# Sequence changes in a nanobody against a bacterial (2Fe-2S)-binding protein

Target, a bacterial (2Fe-2S)-binding protein: MPLLDVEGFGTIDADDGTRLVNAVRATGADIGHRCGGQAKCTTCRVTFSEGEPGPMTRAEYDKLAQTNALGDYRLACQIRVDRPMTVTPLMLAEEMGWDNPGPEPAADVEPEAQWHEREALASEE

Starting nanobody binder, numbered sequentially along the chain: QVQLVETGGGLVQPGGSLRLSCTASGFDIKYNWLTWYRQAPGKQRELVAVIDDEGSFTNYTDSVRGRFTISRDNTKNMVYLQMNSLKPEDTAVYYCNVLNRKSWGQGTQVTVSS

Folding the sequences together gives this model.
């Protein structure tokens, strides 16, 4: 049962495979998810100090490449908690001035719960 | 190479106006959330304004709300900060950036003094 530490919000024991955006919400953090976890809005941005996974979903990779953000942050809606992780949410609803962080993301990763090595994702462009 | 260059700063009297420009190169701003920050001498860099990727959401730090306006022109790959009713407290180096990007440009100096 992996431990998730969210900077500024504390730690939780997450069930293995829990969607990272939802595990962050469970700490009380108002991390953004304005598109409801579809890798479209990029408001679920996090950085990792521990446990960053290498592989990405197609949706995450394509969105980060489109925004020239590969290497700058990750999209929590496209990551499962499967190891000890320490993350910092970068877009919190209160700090951004939003009334709410967005529609609740589904329990499972969408639109596609398939992870690929970044090199493979890059070469298909 | 990815680059954002700030221009338009200068010396202005209190109550005056300036329009800052930010030219992006090496990437297309139309997919990005864009920001202006400022840093006064001896202080930490602070967020001034943010605009979302579609231009439909903006927000401002309280001290500039109603006086400053962030805007974007995706056709020209540019971001602007219109600054009205300037006060000595607005004196700072102003930076534009993509939200959460780690690299910073040189900035442009704004000095509000009689």

All structures and outcomes reported here came from computed predictions, and no affinity was measured.

Trial 1. Adding F57H and N100H to the binder was predicted to tighten binding. In CDR2, His57 kept the packing that Phe57 had made on target Trp98 and added a hydrogen bond to the backbone of target Met96. In CDR3, His100 retained the hydrogen bond to target Arg45 and extended its packing from target Tyr73 and Leu90 to Arg45 and Met91. A ring that can both pack and hydrogen-bond plausibly suited each site. The variant became the parent sequence.

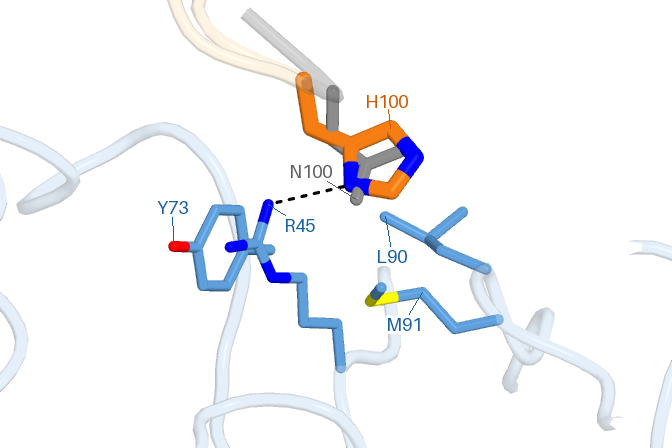
N100H beside target Arg45, Tyr73, Leu90 and Met91, with the old side chain in gray, the new one in orange and target residues in blue. Only one of the repeated predictions is pictured each time, with dashes for its possible hydrogen bonds; the discussion ignores those that don't recur across predictions.

Trial 2. The F27A, L99E variant performed far worse than the parent sequence in the prediction and was discarded. Binder Phe27 in CDR1 had rested on target Asn68, while Leu99 in CDR3 had packed on target Met91 and hydrogen-bonded through its backbone to Arg45. The variant could not be placed reliably. Losing a ring and putting a charge against methionine were both possible causes.

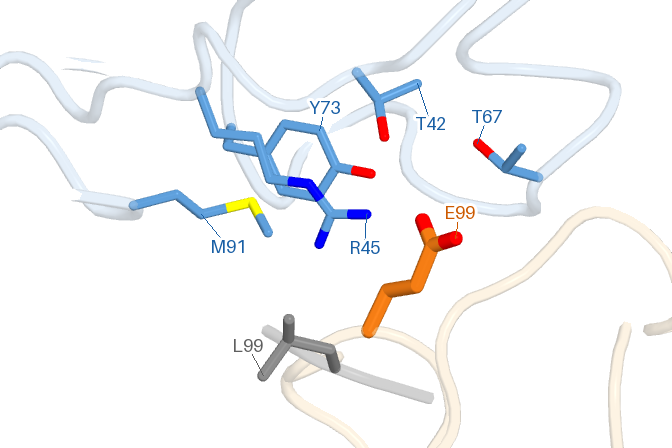
L99E laid onto the earlier design's pose, near target Thr42, Arg45, Thr67, Tyr73 and Met91.

Trial 3. The variant with V98R and K102D, both in CDR3, was expected to bind far less well than the parent sequence. Binder Val98 had made no steady contact, and Arg98 only grazed target Thr67 and Asn68. Lys102 had lain against target Asp72, a contact that Asp102 lost, perhaps through repulsion between like charges. New contacts from binder His100 to target Leu90, and from Arg101 to target Asn68 and Asp72, did not compensate. Neither change was kept.

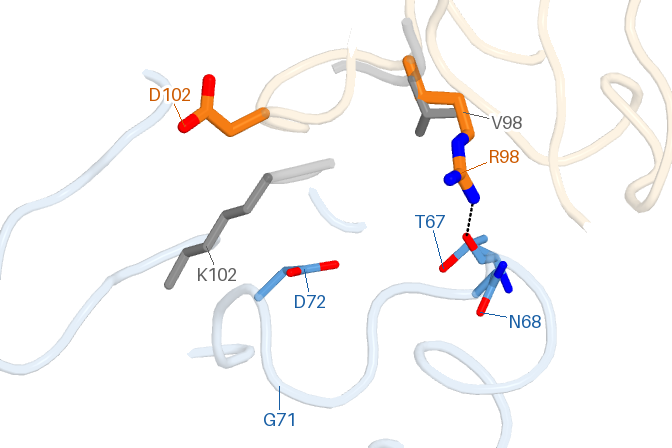
K102D and V98R with target Thr67, Asn68, Gly71 and Asp72.

Trial 4. With Y31E and N59Q, the binder's predicted hold on the target loosened, so the parent sequence stood. In CDR1, Glu31 traded the packing of Tyr31 on the helical target residue Gln66 for a salt bridge with target Lys63. In CDR2, where Asn59 had only brushed the target, Gln59 hydrogen-bonded to the Glu95 backbone and packed on Met96. The lost aromatic packing may have outweighed these gains, since exposed salt bridges often contribute little.

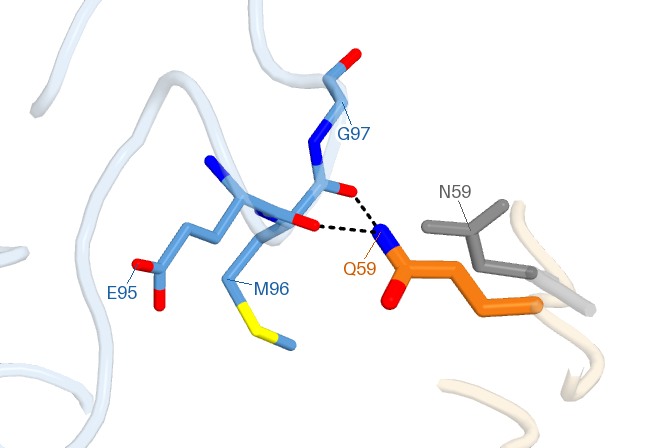
N59Q with target Glu95, Met96 and Gly97.

Trial 5. L99M with H100Y was classed as strongly affinity-reducing in the prediction and was dropped. Binder Leu99 and His100 had both hydrogen-bonded to target Arg45 and together covered Tyr73, Leu90 and Met91. No dependable pose emerged for the variant. Methionine preserves the nonpolar character of leucine, whereas tyrosine is larger than histidine and lacks its ring nitrogens, making position 100 the likelier source of the loss.

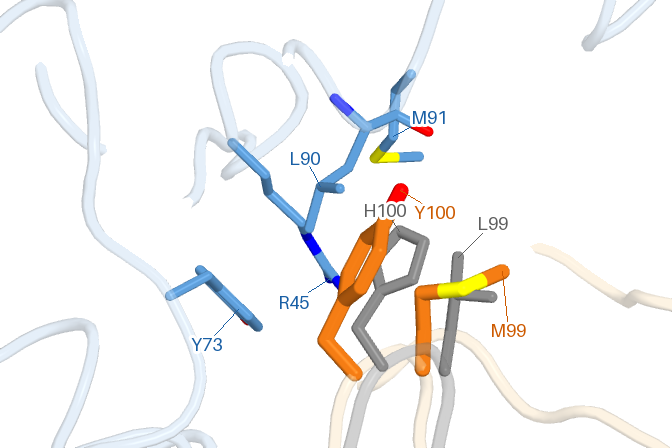
H100Y and L99M laid onto the earlier design's pose, near target Arg45, Tyr73, Leu90 and Met91.

Trial 6. Introducing Y31F and W33Y into CDR1 was expected to make binding tighter. Binder Phe31 still packed on target Gln66, so that contact needed no hydroxyl. Tyr33 kept target Met91 and Met96 but gave up the contacts of Trp33 with Thr43 and Trp98. Binder His57 shifted its hydrogen bond from the backbone of target Met96 to that of Gly97. These contacts did not readily explain the gain. Both changes entered the parent sequence.

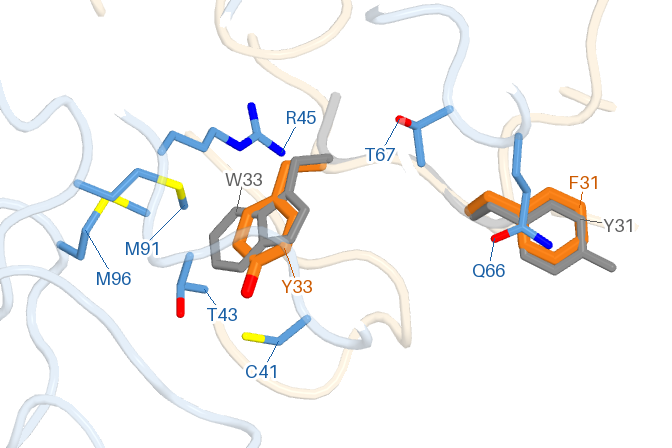
W33Y and Y31F with target Cys41, Thr43, Arg45, Gln66, Thr67, Met91 and Met96.

Trial 7. Against the target, the modelled H57W, H100D variant fared much worse than the parent sequence and was set aside. Binder His57 had bonded to target Gly97 and packed on Gly97 and Trp98, while His100 had bonded to target Arg45. The variant's position was uncertain. Tryptophan may have been too bulky, and aspartate, although complementary in charge to Arg45, may have been poorly suited to neighboring Tyr73, Leu90 and Met91.

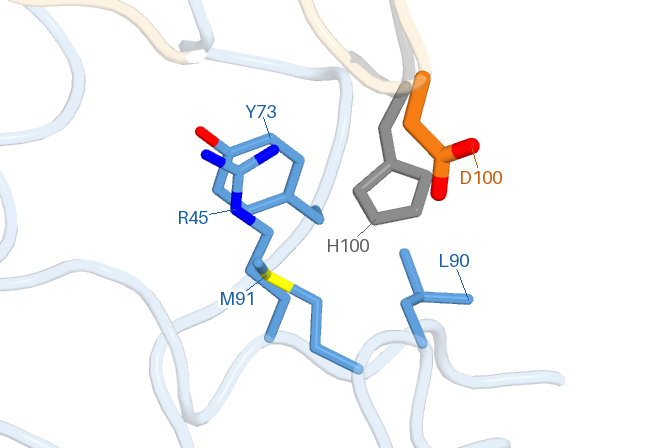
H100D laid onto the earlier design's pose, near target Arg45, Tyr73, Leu90 and Met91.

Trial 8. The F27Y, Y33I variant was predicted to fall far short of the parent sequence. Binder Tyr27 packed on target Asn68, which Phe27 had by then only skimmed, and hydrogen-bonded to the Thr67 backbone. However, Ile33 reached only target Met91, losing Met96, and binder His57 stopped packing on target Gly97. This suggested that position 33 needed an aromatic ring to span both methionines. The pair was not retained.

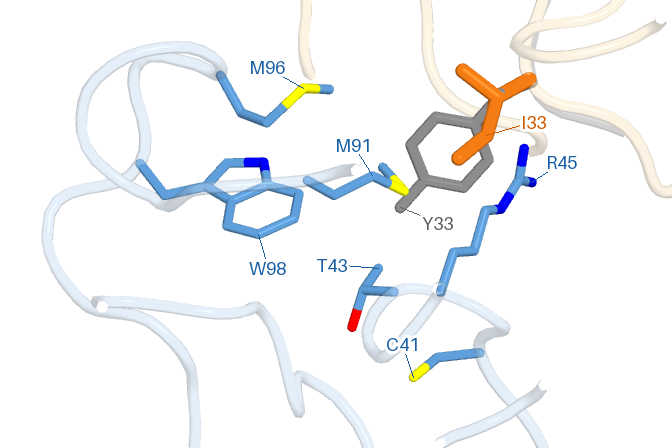
Y33I with target Cys41, Thr43, Arg45, Met91, Met96 and Trp98.

Trial 9. With N59S and H100F, the computed hold on the target loosened sharply, and the parent sequence remained. Binder Asn59 had hydrogen-bonded to the backbones of target Glu95 and Met96, which the shorter serine might not reach. Phenylalanine could not reproduce the side-chain hydrogen bonding available to His100 beside target Arg45. With no reliable pose, both explanations remained inferences.

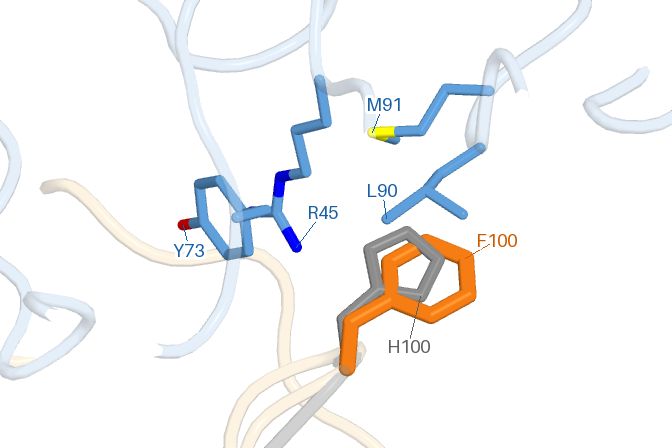
H100F with target Arg45, Tyr73, Leu90 and Met91.

Trial 10. The prediction marked L99I with K102N as strongly affinity-reducing, and both were discarded. Binder Lys102 had no steady contact in this parent sequence, whereas Leu99 engaged target Arg45 and Met91. The variant found no well-defined placement. Isoleucine branches closer to the backbone than leucine and may have disturbed the main-chain hydrogen bond to Arg45.

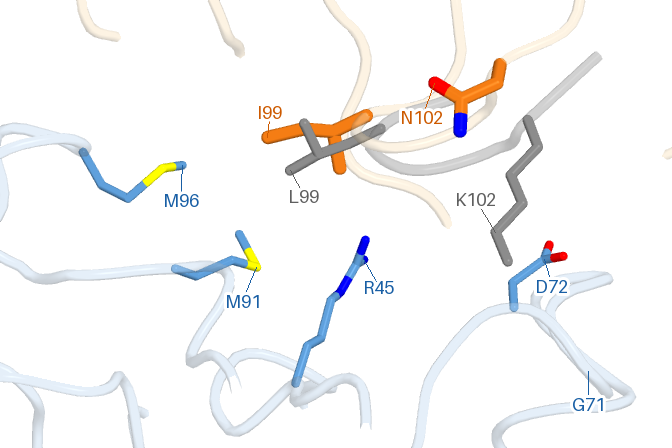
L99I and K102N with target Arg45, Gly71, Asp72, Met91 and Met96.

Trial 11. Adding F31L and L99P was predicted to make binding far weaker, leaving the parent sequence in place. Leucine removed the binder ring that had lain on target Gln66. Proline restricts the backbone and lacks an amide hydrogen, so it may have disrupted the main-chain geometry through which binder Leu99 met target Arg45. The modelled complex was too uncertain to confirm either effect.

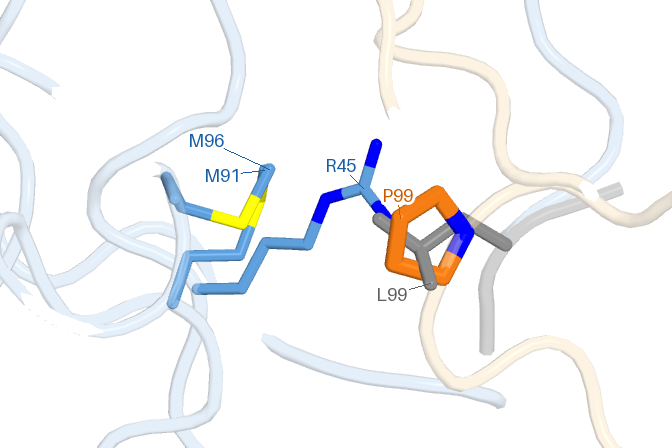
L99P with target Arg45, Met91 and Met96.

Trial 12. The N59R, H100F variant performed far below the parent sequence in the calculation and was not carried forward. A long, charged arginine replaced the binder amide that had bonded to target Glu95 and Met96, and the polar ring beside target Arg45 was again lost. No trustworthy pose resulted. The similar outcome in trial 9 cast suspicion on H100F, although position 59 had changed both times.

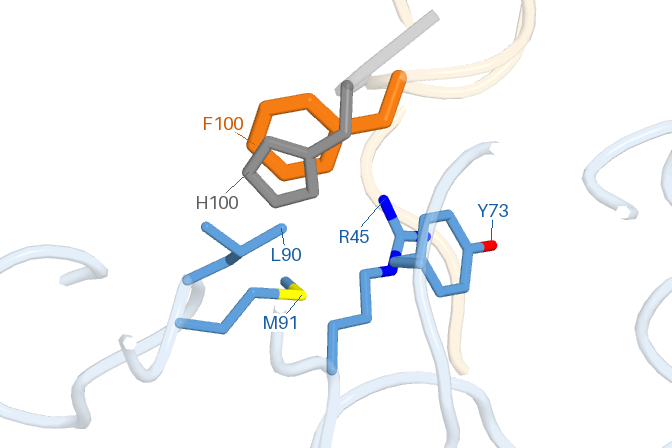
H100F among target Arg45, Tyr73, Leu90 and Met91.

Trial 13. The F31W, N59L variant was predicted to perform on par with the parent sequence, which was retained. Binder Trp31 packed on target Gln66 as Phe31 had. Leu59 kept the packing on target Met96 but lost both hydrogen bonds of Asn59, while binder His57 moved its bond from target Gly97 to Met96. The bonds from position 59 therefore appeared dispensable, unless the larger ring at 31 offset their loss.

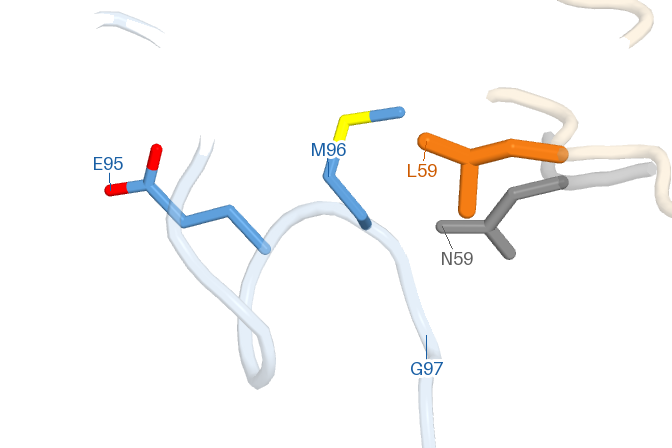
N59L with target Glu95, Met96 and Gly97.

Trial 14. With F31H and H57V, the binder's modelled grip weakened greatly, and the variant was dropped. Binder His31 preserved the packing on target Gln66. Val57, however, lost the hydrogen bond to target Gly97 and made only glancing contact with Met96 and Trp98. The contacts pointed to position 57, where valine was probably too short to cover the target loop.

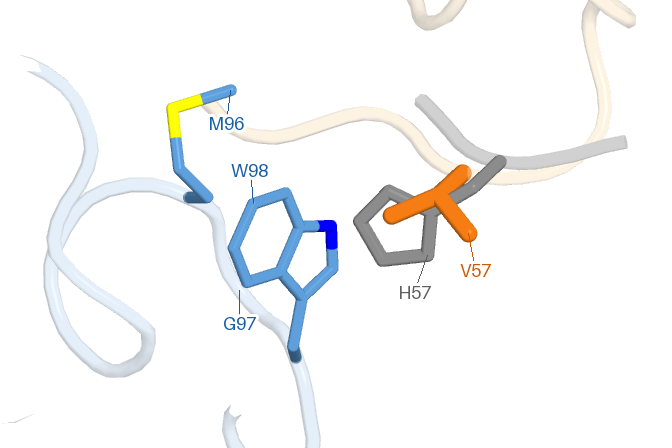
H57V with target Met96, Gly97 and Trp98.

Trial 15. H57F with H100N, which reversed trial 1, was predicted to be strongly affinity-reducing. Binder Phe57 packed on target Met96, Gly97 and Trp98 but formed no hydrogen bond. Asn100 still bonded to target Arg45 but lost Met91, and binder Asn59 lost its Glu95 bond and Met96 packing. New contacts from binder Lys102 to target Gly71 and Asp72 did not make up the difference. Both histidines stayed, their value again supported as a pair.

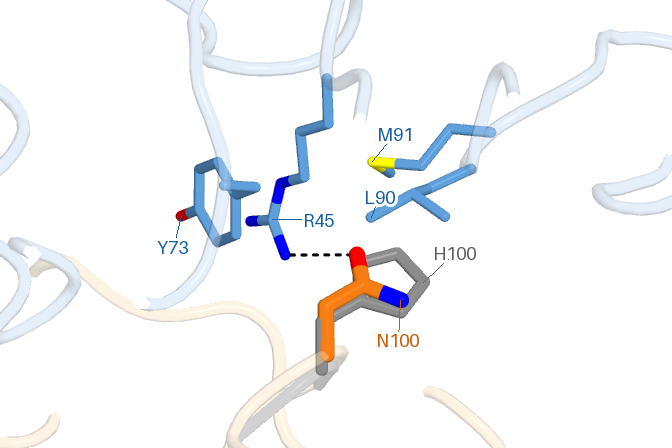
H100N with target Arg45, Tyr73, Leu90 and Met91.

Trial 16. Introducing F31Y and H57A was expected to weaken binding. Binder Tyr31 still packed on target Gln66, but Ala57 made no steady contact, and Asn59 lost its bond to target Met96. Binder Tyr33 gained packing on target Trp98, perhaps partly replacing the missing ring. Removal of His57 was the more likely cause of the decline, and the parent sequence was unchanged.

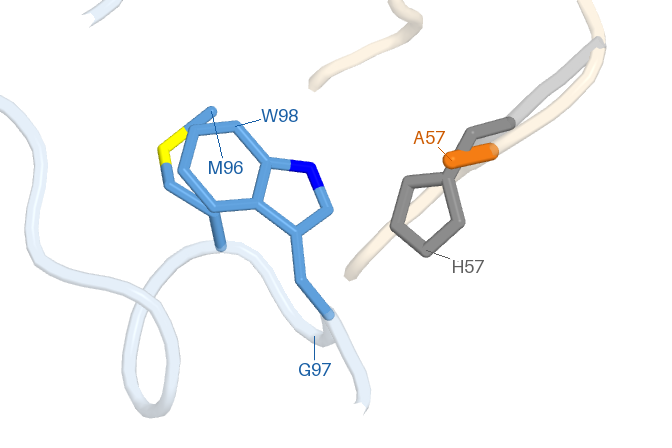
H57A with target Met96, Gly97 and Trp98.

Trial 17. Against the target, the D53P, L99M variant performed better than the parent sequence in the prediction and replaced it. Binder Met99 kept the backbone bond to target Arg45 and packed on Met96 instead of Met91, while Tyr33 gained target Thr43. Neither Asp53 nor Pro53 made steady contact, though proline may have stiffened CDR2. The contributions could not be separated, but the tolerance of Met99 further implicated H100Y in trial 5.

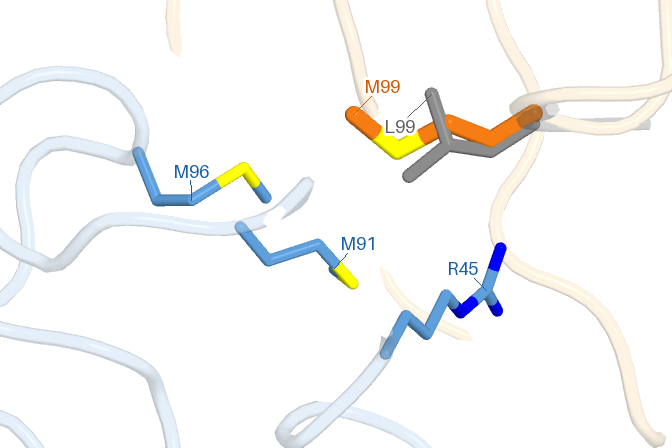
L99M with target Arg45, Met91 and Met96.

Trial 18. The F31L, Y33T variant was expected to bind far more weakly than the parent sequence and was discarded. Binder Phe31 had packed on target Gln66, and Tyr33 on target Thr43, Met91 and Met96. Without these CDR1 rings, no convincing pose was found. Threonine was probably too small to span the methionines, consistent with trial 8.

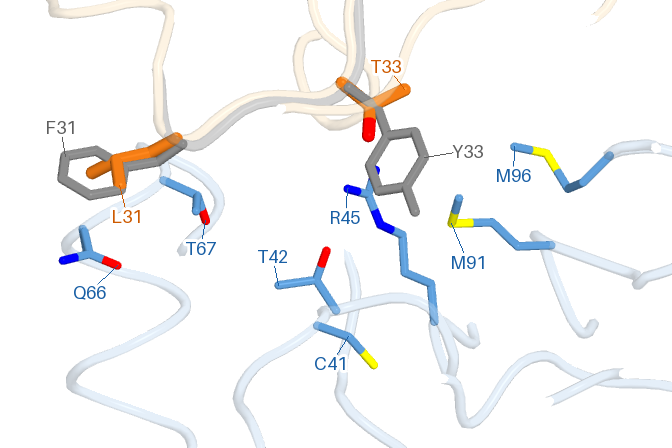
Y33T and F31L laid onto the earlier design's pose, near target Cys41, Thr42, Arg45, Gln66, Thr67, Met91 and Met96.

The best design came from trial 17 and carried Y31F, W33Y, D53P, F57H, L99M and N100H. It had a confidently modelled interface and was predicted to bind far better than the starting nanobody.

Final sequence: QVQLVETGGGLVQPGGSLRLSCTASGFDIKFNYLTWYRQAPGKQRELVAVIDPEGSHTNYTDSVRGRFTISRDNTKNMVYLQMNSLKPEDTAVYYCNVMHRKSWGQGTQVTVSS

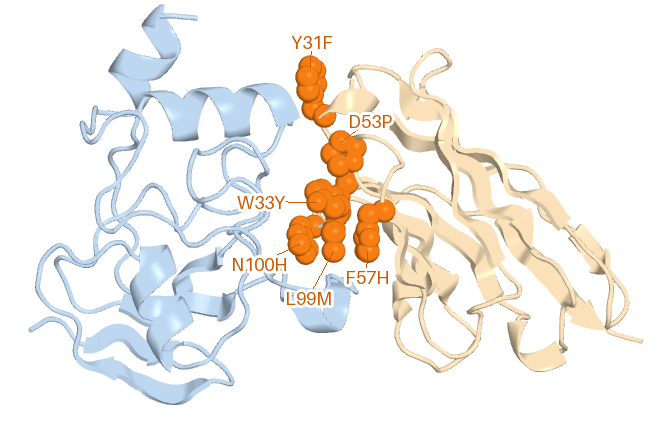
The final complex, with the target in pale blue, the binder in pale orange and side chains that differ from the start as orange spheres.

Overall, the predictions favored a binder that covered target Met91 and Met96 and hydrogen-bonded to Arg45 and the backbone from Glu95 to Gly97. In CDR1, they favored a ring at 31 against Gln66 and tyrosine at 33 across the methionines, with the unchanged Asn32 bonding to the Thr67 backbone. In CDR2, they favored histidine at 57 to pack on Trp98 and bond to the nearby backbone, while Val50 and asparagine, or possibly leucine, at 59 lay on Met96. In CDR3, they favored methionine or leucine at 99 and histidine at 100, both bonded to Arg45.

The predictions disfavored variants with nonaromatic residues at 31 or 33, small or very bulky residues at 57, glutamate, isoleucine or proline at 99, and any tested replacement of His100. Because every trial combined two changes, these preferences for individual positions remained inferences.